Interviewer: What surface does the binder cover on this target, a bacterial Rieske domain-containing protein?

Designer: It lies across a set of strands and their neighboring loops, where exposed backbone sits among charged and hydrophobic side chains. All structures and binding outcomes here are computed, so experiments might show something different.

Interviewer: The target sequence is: MKPYKVCKVEDLKSGERKLLTIEGRNIGLFNVKGKYTAIKNSCPHQGAPLCEGRVEGMTVVKKNRELEYIRDGEILRCPWHGWEFDLLNGNSIFNPLKCRTKAYKVTIEKDPVETYPVTIENEYIFVHI

The starting design, a helical minibinder of 86 residues, is: NEEEEEREKYQELAVHYTIKRLTYEYAISKGKNYLKNPKILEELEKIAKEIVEKYIKKIKLEEIKNYEDMEKIFKELKKEFFKKLQ

Structure prediction before any mutation:
Amino acid sequence: MKPYKVCKVEDLKSGERKLLTIEGRNIGLFNVKGKYTAIKNSCPHQGAPLCEGRVEGMTVVKKNRELEYIRDGEILRCPWHGWEFDLLNGNSIFNPLKCRTKAYKVTIEKDPVETYPVTIENEYIFVHI
Amino acid sequence: NEEEEEREKYQELAVHYTIKRLTYEYAISKGKNYLKNPKILEELEKIAKEIVEKYIKKIKLEEIKNYEDMEKIFKELKKEFFKKLQ
């Protein structure tokens, strides 16, 4: 893998993203609460520009039956069909097409999006391809 | 163990998955104008959240153990959700 210099750390604040093209690959670089992740900007479903999607959290139920909004800023939603991915690891969280089949399972491991290693050196962010 | 961890995940995430399924099954039934409109999807999710919130107050969450249990919840709420939107 080869490192590509992207920008200074100070130029990508928490909750921000930078859309890149590196060696013909469309990539989204995200700052997720101080963690940097680089994700392929192509939804596995139909090739939508995934990294242009909304970043949200999720609503879960607690043991006391109260709803809680968790993981705000960590879930990337595909702009075309609402497929959701965990920004921190690229794992799928919600797939609307599979929800309509009896084979649907709630797992974090199915149909991930491709991610790329990110490093910081001398105050610059590098994406490795 | 793996089965117990999966069961606990279903119980925690049942609300999220039901809200998203209601939203997207309705939007899919209406076509691309709904599916590709973030404002419409946000409105649908809000309505779905209200319906699901009422329902979870009436059930035992520990009885949500697998996909089939989530499917039963979805089918009951789908009728109400689709009727409310017509």
């Amino acid at each position: 893998m080869k490192p590509y210099k992207v920008c200074k750390v100070e130029d990508l604040k928490s909750g921000e993203r930078k859309l890149l093209t590196i060696e013909g690959r469309n990539i989204g670089l995200f700052n997720v609460k101080g963690k940097y992740t680089a994700i392929k900007n192509s939804c596995p479903h139909q090739g939508a520009p995934l990294c242009e999607g909304r970043v949200e959290g999720m609503t879960v139920v607690k043991k006391n039956r109260e709803l809680e909004y968790i993981r705000d800023g960590e879930i990337l939603r595909c702009p075309w069909h609402g497929w959701e991915f965990d920004l921190l690891n690229g794992n799928s969280i919600f797939n609307p097409l599979k929800c309509r089949t009896k084979a649907y399972k709630v797992t974090i491991e199915k149909d991930p999006v491709e991610t790329y290693p990110v490093t910081i050196e001398n105050e610059y962010i590098f994406v490795h391809i | 163990n793996e089965e117990e961890e999966e069961r606990e995940k279903y119980q925690e995430l049942a609300v999220h998955y039901t809200i998203k399924r209601l939203t997207y099954e309705y939007a899919i039934s209406k076509g691309k104008n709904y599916l590709k409109n973030p404002k419409i999807l946000e409105e649908l999710e809000k309505i779905a959240k209200e319906i699901v919130e009422k329902y979870i107050k009436k059930i035992k969450l520990e009885e949500i153990k697998n996909y089939e249990d989530m499917e039963k919840i979805f089918k009951e709420l789908k009728k109400e959700f689709f009727k409310k939107l017509q």

What happens with H16M+I59S?

Designer: The pair is predicted to weaken binding, so the start remains the working design. Binder H16, in helix 1, hydrogen-bonds to target T59 and E84, while the backbone of binder loop residue I59 bonds to target R65. Methionine cannot replace histidine's polar ring, which may matter, but the variant has no reliable placement to inspect.

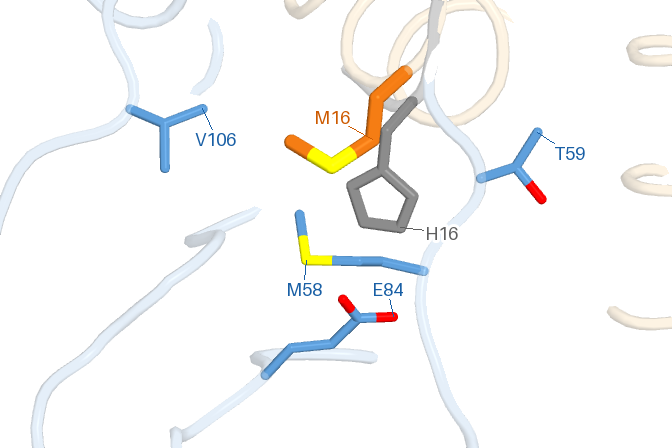
H16M near target M58, T59 and E84, with the old side chain gray, the new one orange and target residues blue. Dashes in these pictures mark polar contacts in a single prediction; the discussion ignores those that don't recur across predictions.

Interviewer: And K20I+Y67F?

Designer: It scores above the start and becomes the working design. In helix 1, K20I gives up a salt bridge to target E84 but removes a positive charge beside target R77. In helix 4, Y67F replaces a hydrogen bond to target C99 with nonpolar contact. Less repulsion may help, though the binder also shifts and neither swap is isolated.

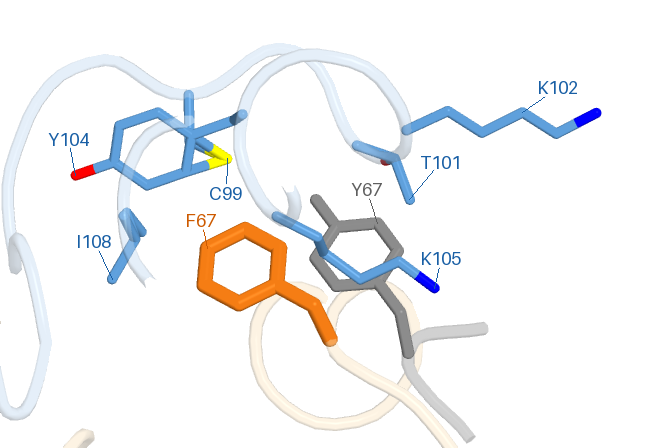
Y67F with target C99, K102 and Y104.

Interviewer: What about E12A+K58M+I59M?

Designer: This variant scores below the working design and is dropped. In helix 1, E12A keeps the backbone bond to target V61 but loses contact with target V60, plausibly because alanine is too short. Binder M58 only grazes target R65, and M59 preserves the backbone bond to it.

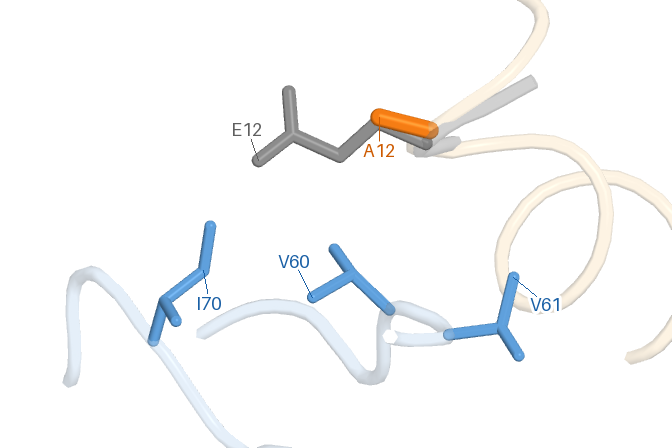
E12A beside target V60, V61 and I70.

Interviewer: How does V15L+E71V fare?

Designer: Predicted binding is about the same, so neither swap stays. The larger leucine in helix 1 touches target T59 and V61 instead of V61 and L67, and binder H16 loses its backbone pairing with T59. Binder position 71 makes no lasting contact either way.

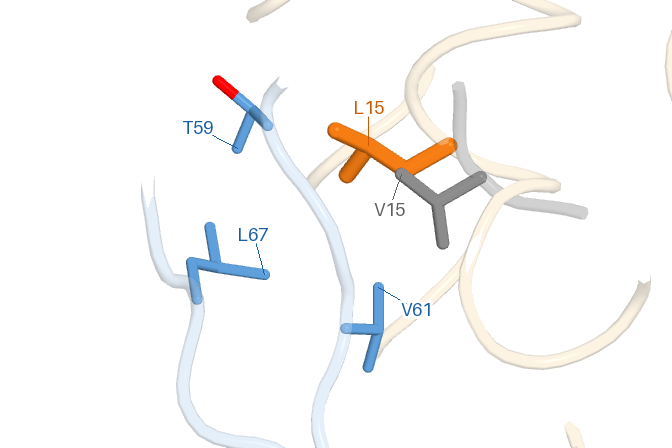
V15L among target T59, V61 and L67.

Interviewer: And L35V+K49L+E53H?

Designer: It scores level with the working design, which stands. Binder position 35, in helix 2, still skims target P79 and W80. In helix 3, K49L loosens contact with target L67, while E53H maintains it. These positions appear fairly tolerant.

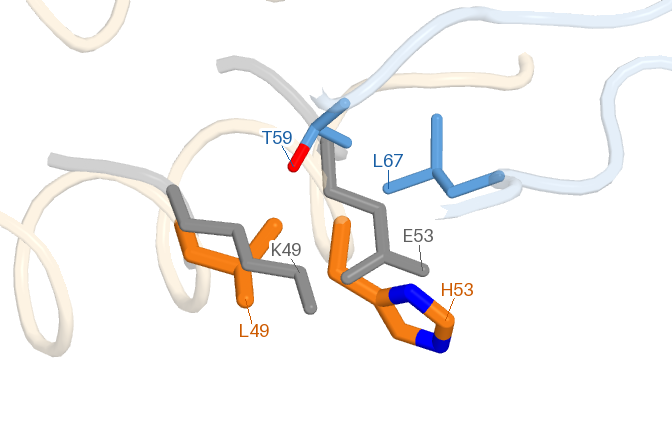
K49L+E53H near target T59 and L67.

Interviewer: What does P38Q+E71K do?

Designer: It is predicted to strengthen binding, and both swaps carry forward. Binder Q38, in helix 3, just reaches target R54, where proline made no steady contact, and binder K71 has no stable partner. Binder R21 gains a hydrogen bond to the backbone of target H81, but other contacts disappear, leaving no clear explanation.

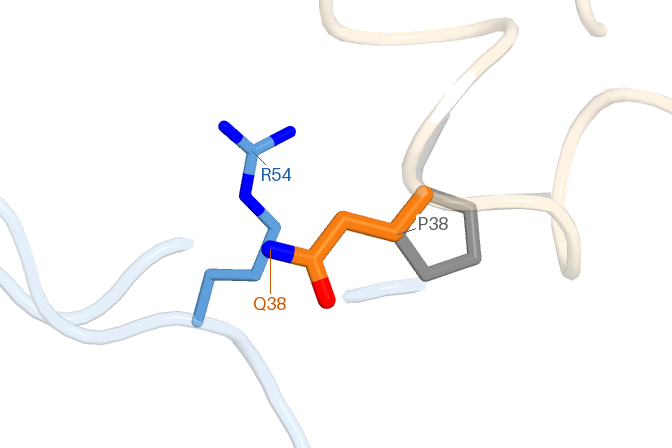
P38Q beside target R54.

Interviewer: How about L13E+V15P?

Designer: That scores below the working design and is set aside. Both helix 1 positions keep their target neighbors, but the binder shifts, losing the salt bridge from its E8 to target K63 and the bond from its R21 to target H81. A charge against hydrophobic target M58 could be costly, and proline can strain a helix; this pair cannot separate the two.

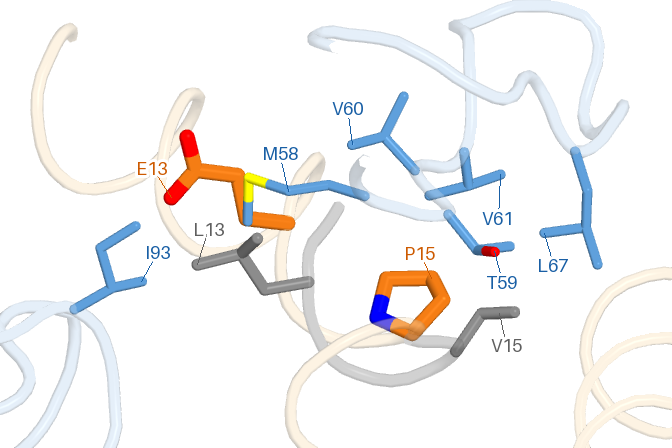
L13E+V15P with target M58, V61 and L67.

Interviewer: And L61P+F67Y?

Designer: Binding is predicted to weaken sharply, so neither is kept. The loop proline still touches target R65, but binder I56 loses its backbone bond to that arginine, perhaps because proline constrains the loop. F67Y merely exchanges a faint contact with target F94 for one with Y104.

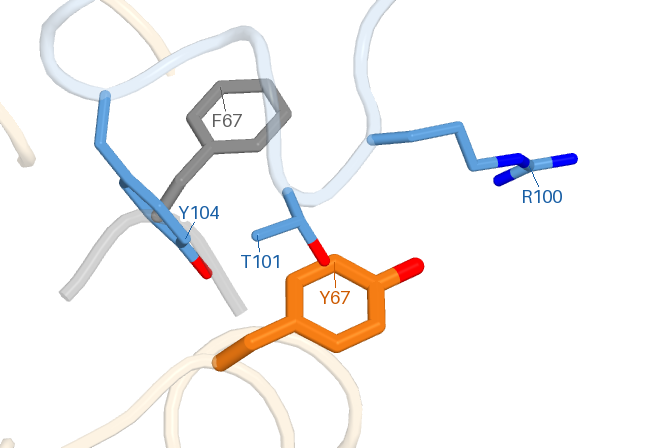
F67Y near target R100, T101 and Y104, with the old binder laid onto the new pose.

Interviewer: What comes of K9Y+E42D+K58E?

Designer: It scores above the working design and replaces it. In helix 1, lysine only brushed target P96, whereas tyrosine rests against it and hydrogen-bonds to the backbone of target I93. In helix 3, E42D turns a glancing contact with target R54 into a salt bridge, despite nearby target E56. Binder E58 has no steady partner. Either new interaction could contribute.

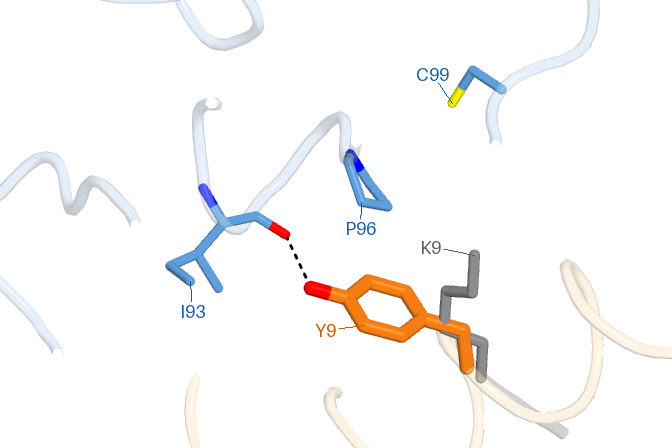
K9Y beside target I93, P96 and C99.

Interviewer: And H16Y+D42E?

Designer: This falls far below the working design in the predictions and is discarded. Binder H16 nestles among target M58, T59 and E84, bonding to the latter two, and tyrosine may not fit there. D42E also alters the partner of target R54. With no dependable pose, the cause is uncertain.

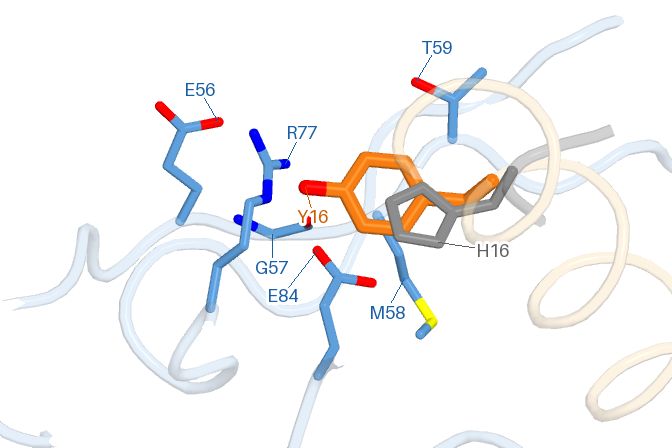
H16Y near target M58, T59 and E84, with the variant laid onto the earlier design's pose.

Interviewer: What about I56L+E62D?

Designer: Predicted binding hardly moves, and the working design stays. At the end of helix 3, leucine keeps the backbone bond to target R65 and adds contact with R65 and L67. The shorter loop aspartate loses the salt bridge to R65, so gain and loss may cancel.

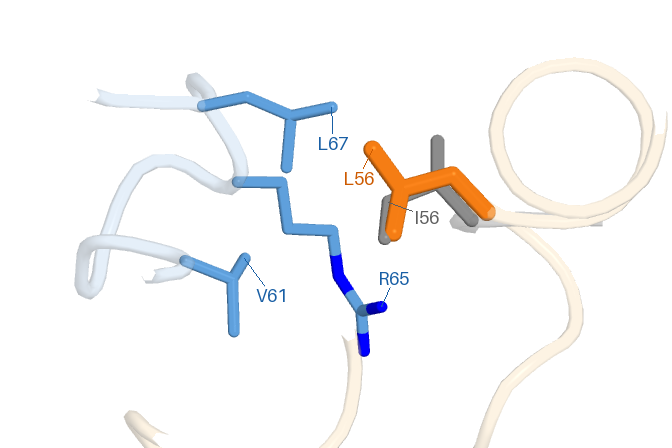
I56L with target V61, R65 and L67.

Interviewer: How does H16K+L61F come out?

Designer: It is predicted to weaken binding greatly and is dropped. No trustworthy placement emerges. Flexible lysine could complement target E84 in charge, yet probably cannot reproduce histidine's shape and hydrogen bonds. L61F also adds bulk where leucine meets target V61 and R65.

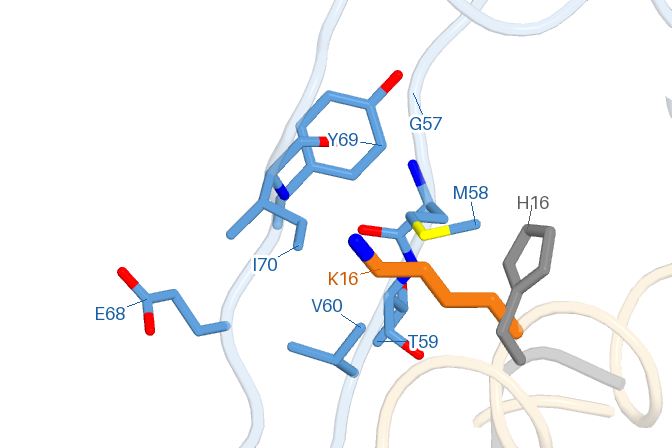
H16K near target M58, T59 and V60, with the variant laid onto the earlier design's pose.

Interviewer: And L13Y+Y24K?

Designer: The pair scores below the working design, so it goes no further. Binder L13 touches target M58, I93 and F94, while tyrosine retains only M58. Further along helix 1, Y24K gains a bond to the backbone of target P79 but loses contact with target R77. Poorer packing at either site may outweigh that bond.

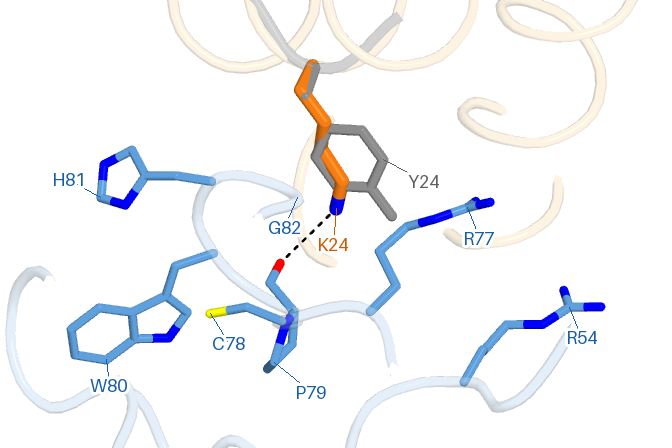
Y24K among target R77, P79, H81 and G82.

Interviewer: What happens with E2D+H16Y?

Designer: It scores far below the working design and is rejected, with no reliable pose. Binder E2, at the start of helix 1, has no steady target contact, and its swap is mild. That points to the loss of histidine's fit against target T59 and E84 as the likely cause.

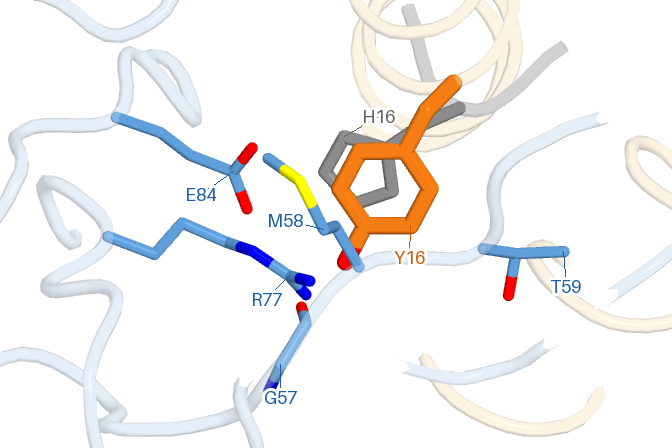
H16Y beside target T59, R77 and E84, with the variant laid onto the earlier design's pose.

Interviewer: And E12K+V15P?

Designer: Predicted binding is essentially unchanged, and neither is adopted. E12K loses the salt bridge to target K62 but retains contact with V60 and the backbone bond to V61. Proline still meets target V61 and L67. Its tolerance here suggests that L13E was the greater burden in the earlier pairing.

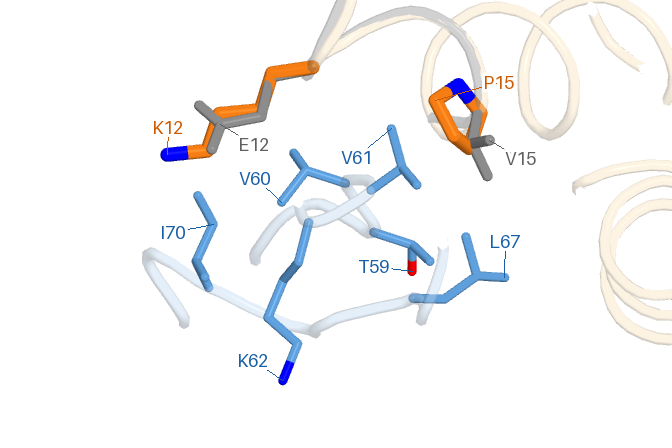
E12K+V15P with target V60, V61, K62 and L67.

Interviewer: What about E12Y+V15F?

Designer: These are predicted to weaken binding substantially and are left out. Backbone pairing disappears between binder position 12 and target V61, and between binder H16 and target T59. V15F also loses target L67. The bulky rings may hold helix 1 away from the strand.

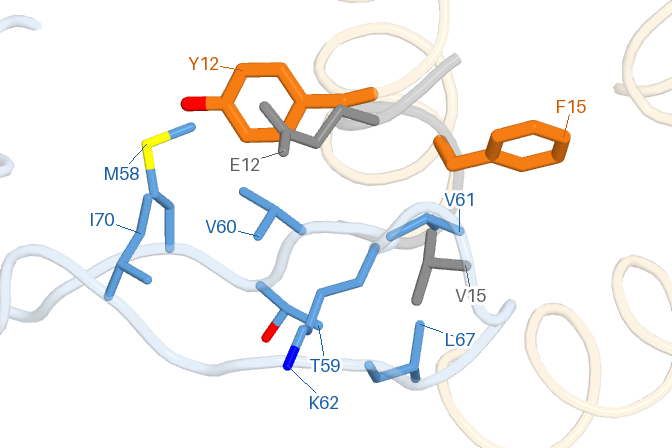
E12Y+V15F near target T59, V60, V61 and I70.

Interviewer: How does Q38N+E45D fare?

Designer: It roughly ties with the working design, which stays. Both helix 3 side chains shorten: asparagine touches target R54 without glutamine's hydrogen bond, and aspartate preserves the salt bridge to target R77. Exact length seems unimportant here.

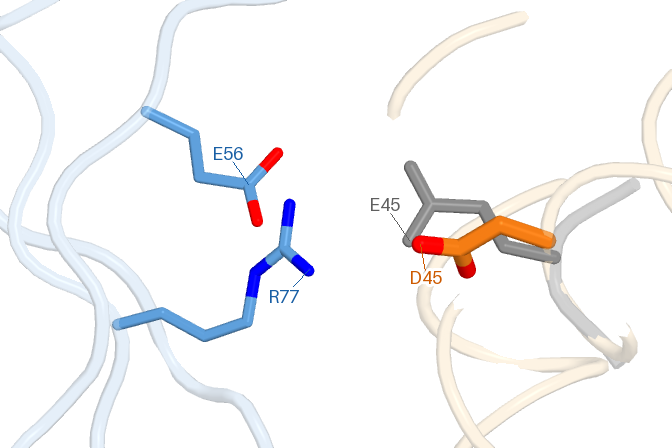
E45D beside target E56 and R77.

Interviewer: And E12F+Y17L+I56D?

Designer: That variant scores far below the working design and is abandoned. The original residues meet target V60, V61 and K62 from position 12, F94 from position 17, and R65 from position 56. The variant cannot be placed with confidence, so no single swap takes the blame.

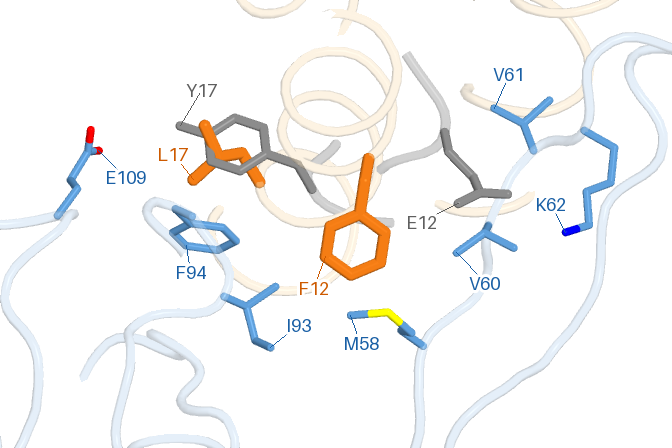
E12F+Y17L near target V60, K62 and F94, with the variant laid onto the earlier design's pose.

Interviewer: What does E8M+E45R do?

Designer: It leaves predicted binding about even and is not retained. E8M removes a faint helix 1 contact with target K63. Binder E45 attracts target R77 and repels target E56; arginine reverses those roles, which may explain why either charge serves.

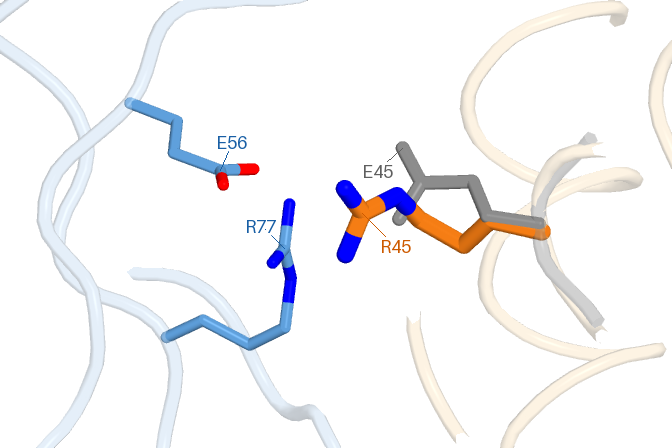
E45R with target E56 and R77.

Interviewer: Which design is best overall?

Designer: The one carrying K9Y+K20I+P38Q+E42D+K58E+Y67F+E71K scores far above the start and has a confidently predicted interface. Its sequence is: NEEEEEREYYQELAVHYTIIRLTYEYAISKGKNYLKNQKILDELEKIAKEIVEKYIKEIKLEEIKNFEDMKKIFKELKKEFFKKLQ

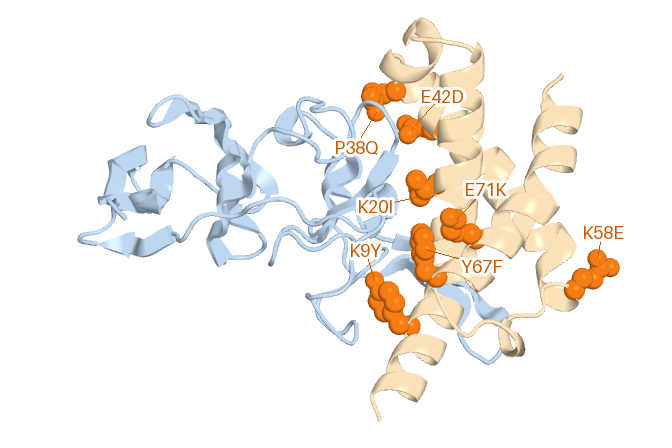
The whole final complex, with the target pale blue, the binder pale orange and side chains that differ from the start as orange spheres.

Interviewer: So what does this target want from a binder?

Designer: The predictions favor helix 1 lying close along the target strand, with binder positions 12 and 16 bonding to the backbone of target V61 and T59. Histidine is preferred at 16, where it also reaches target E84; every variant replacing it scores lower. Binder position 12 accepts glutamate or lysine, and 15 accepts valine, leucine or proline, but aromatic rings at both are disfavored.

Around that center, the favored binder sets Y9, Y10, L13 and Y17 against the target loop holding I93, F94 and P96, and I20, R21 and Y24 against target H81 and G82. Binder D42 pairs with target R54, while 45 takes either charge. In helix 4, F67 and K71 meet target E109. Because the swaps come in groups, individual preferences remain inferences. On that footing, the predictions favor avoiding a charged or larger side chain at binder position 13, and preserving the backbone bonds from binder positions 56 and 59 to target R65.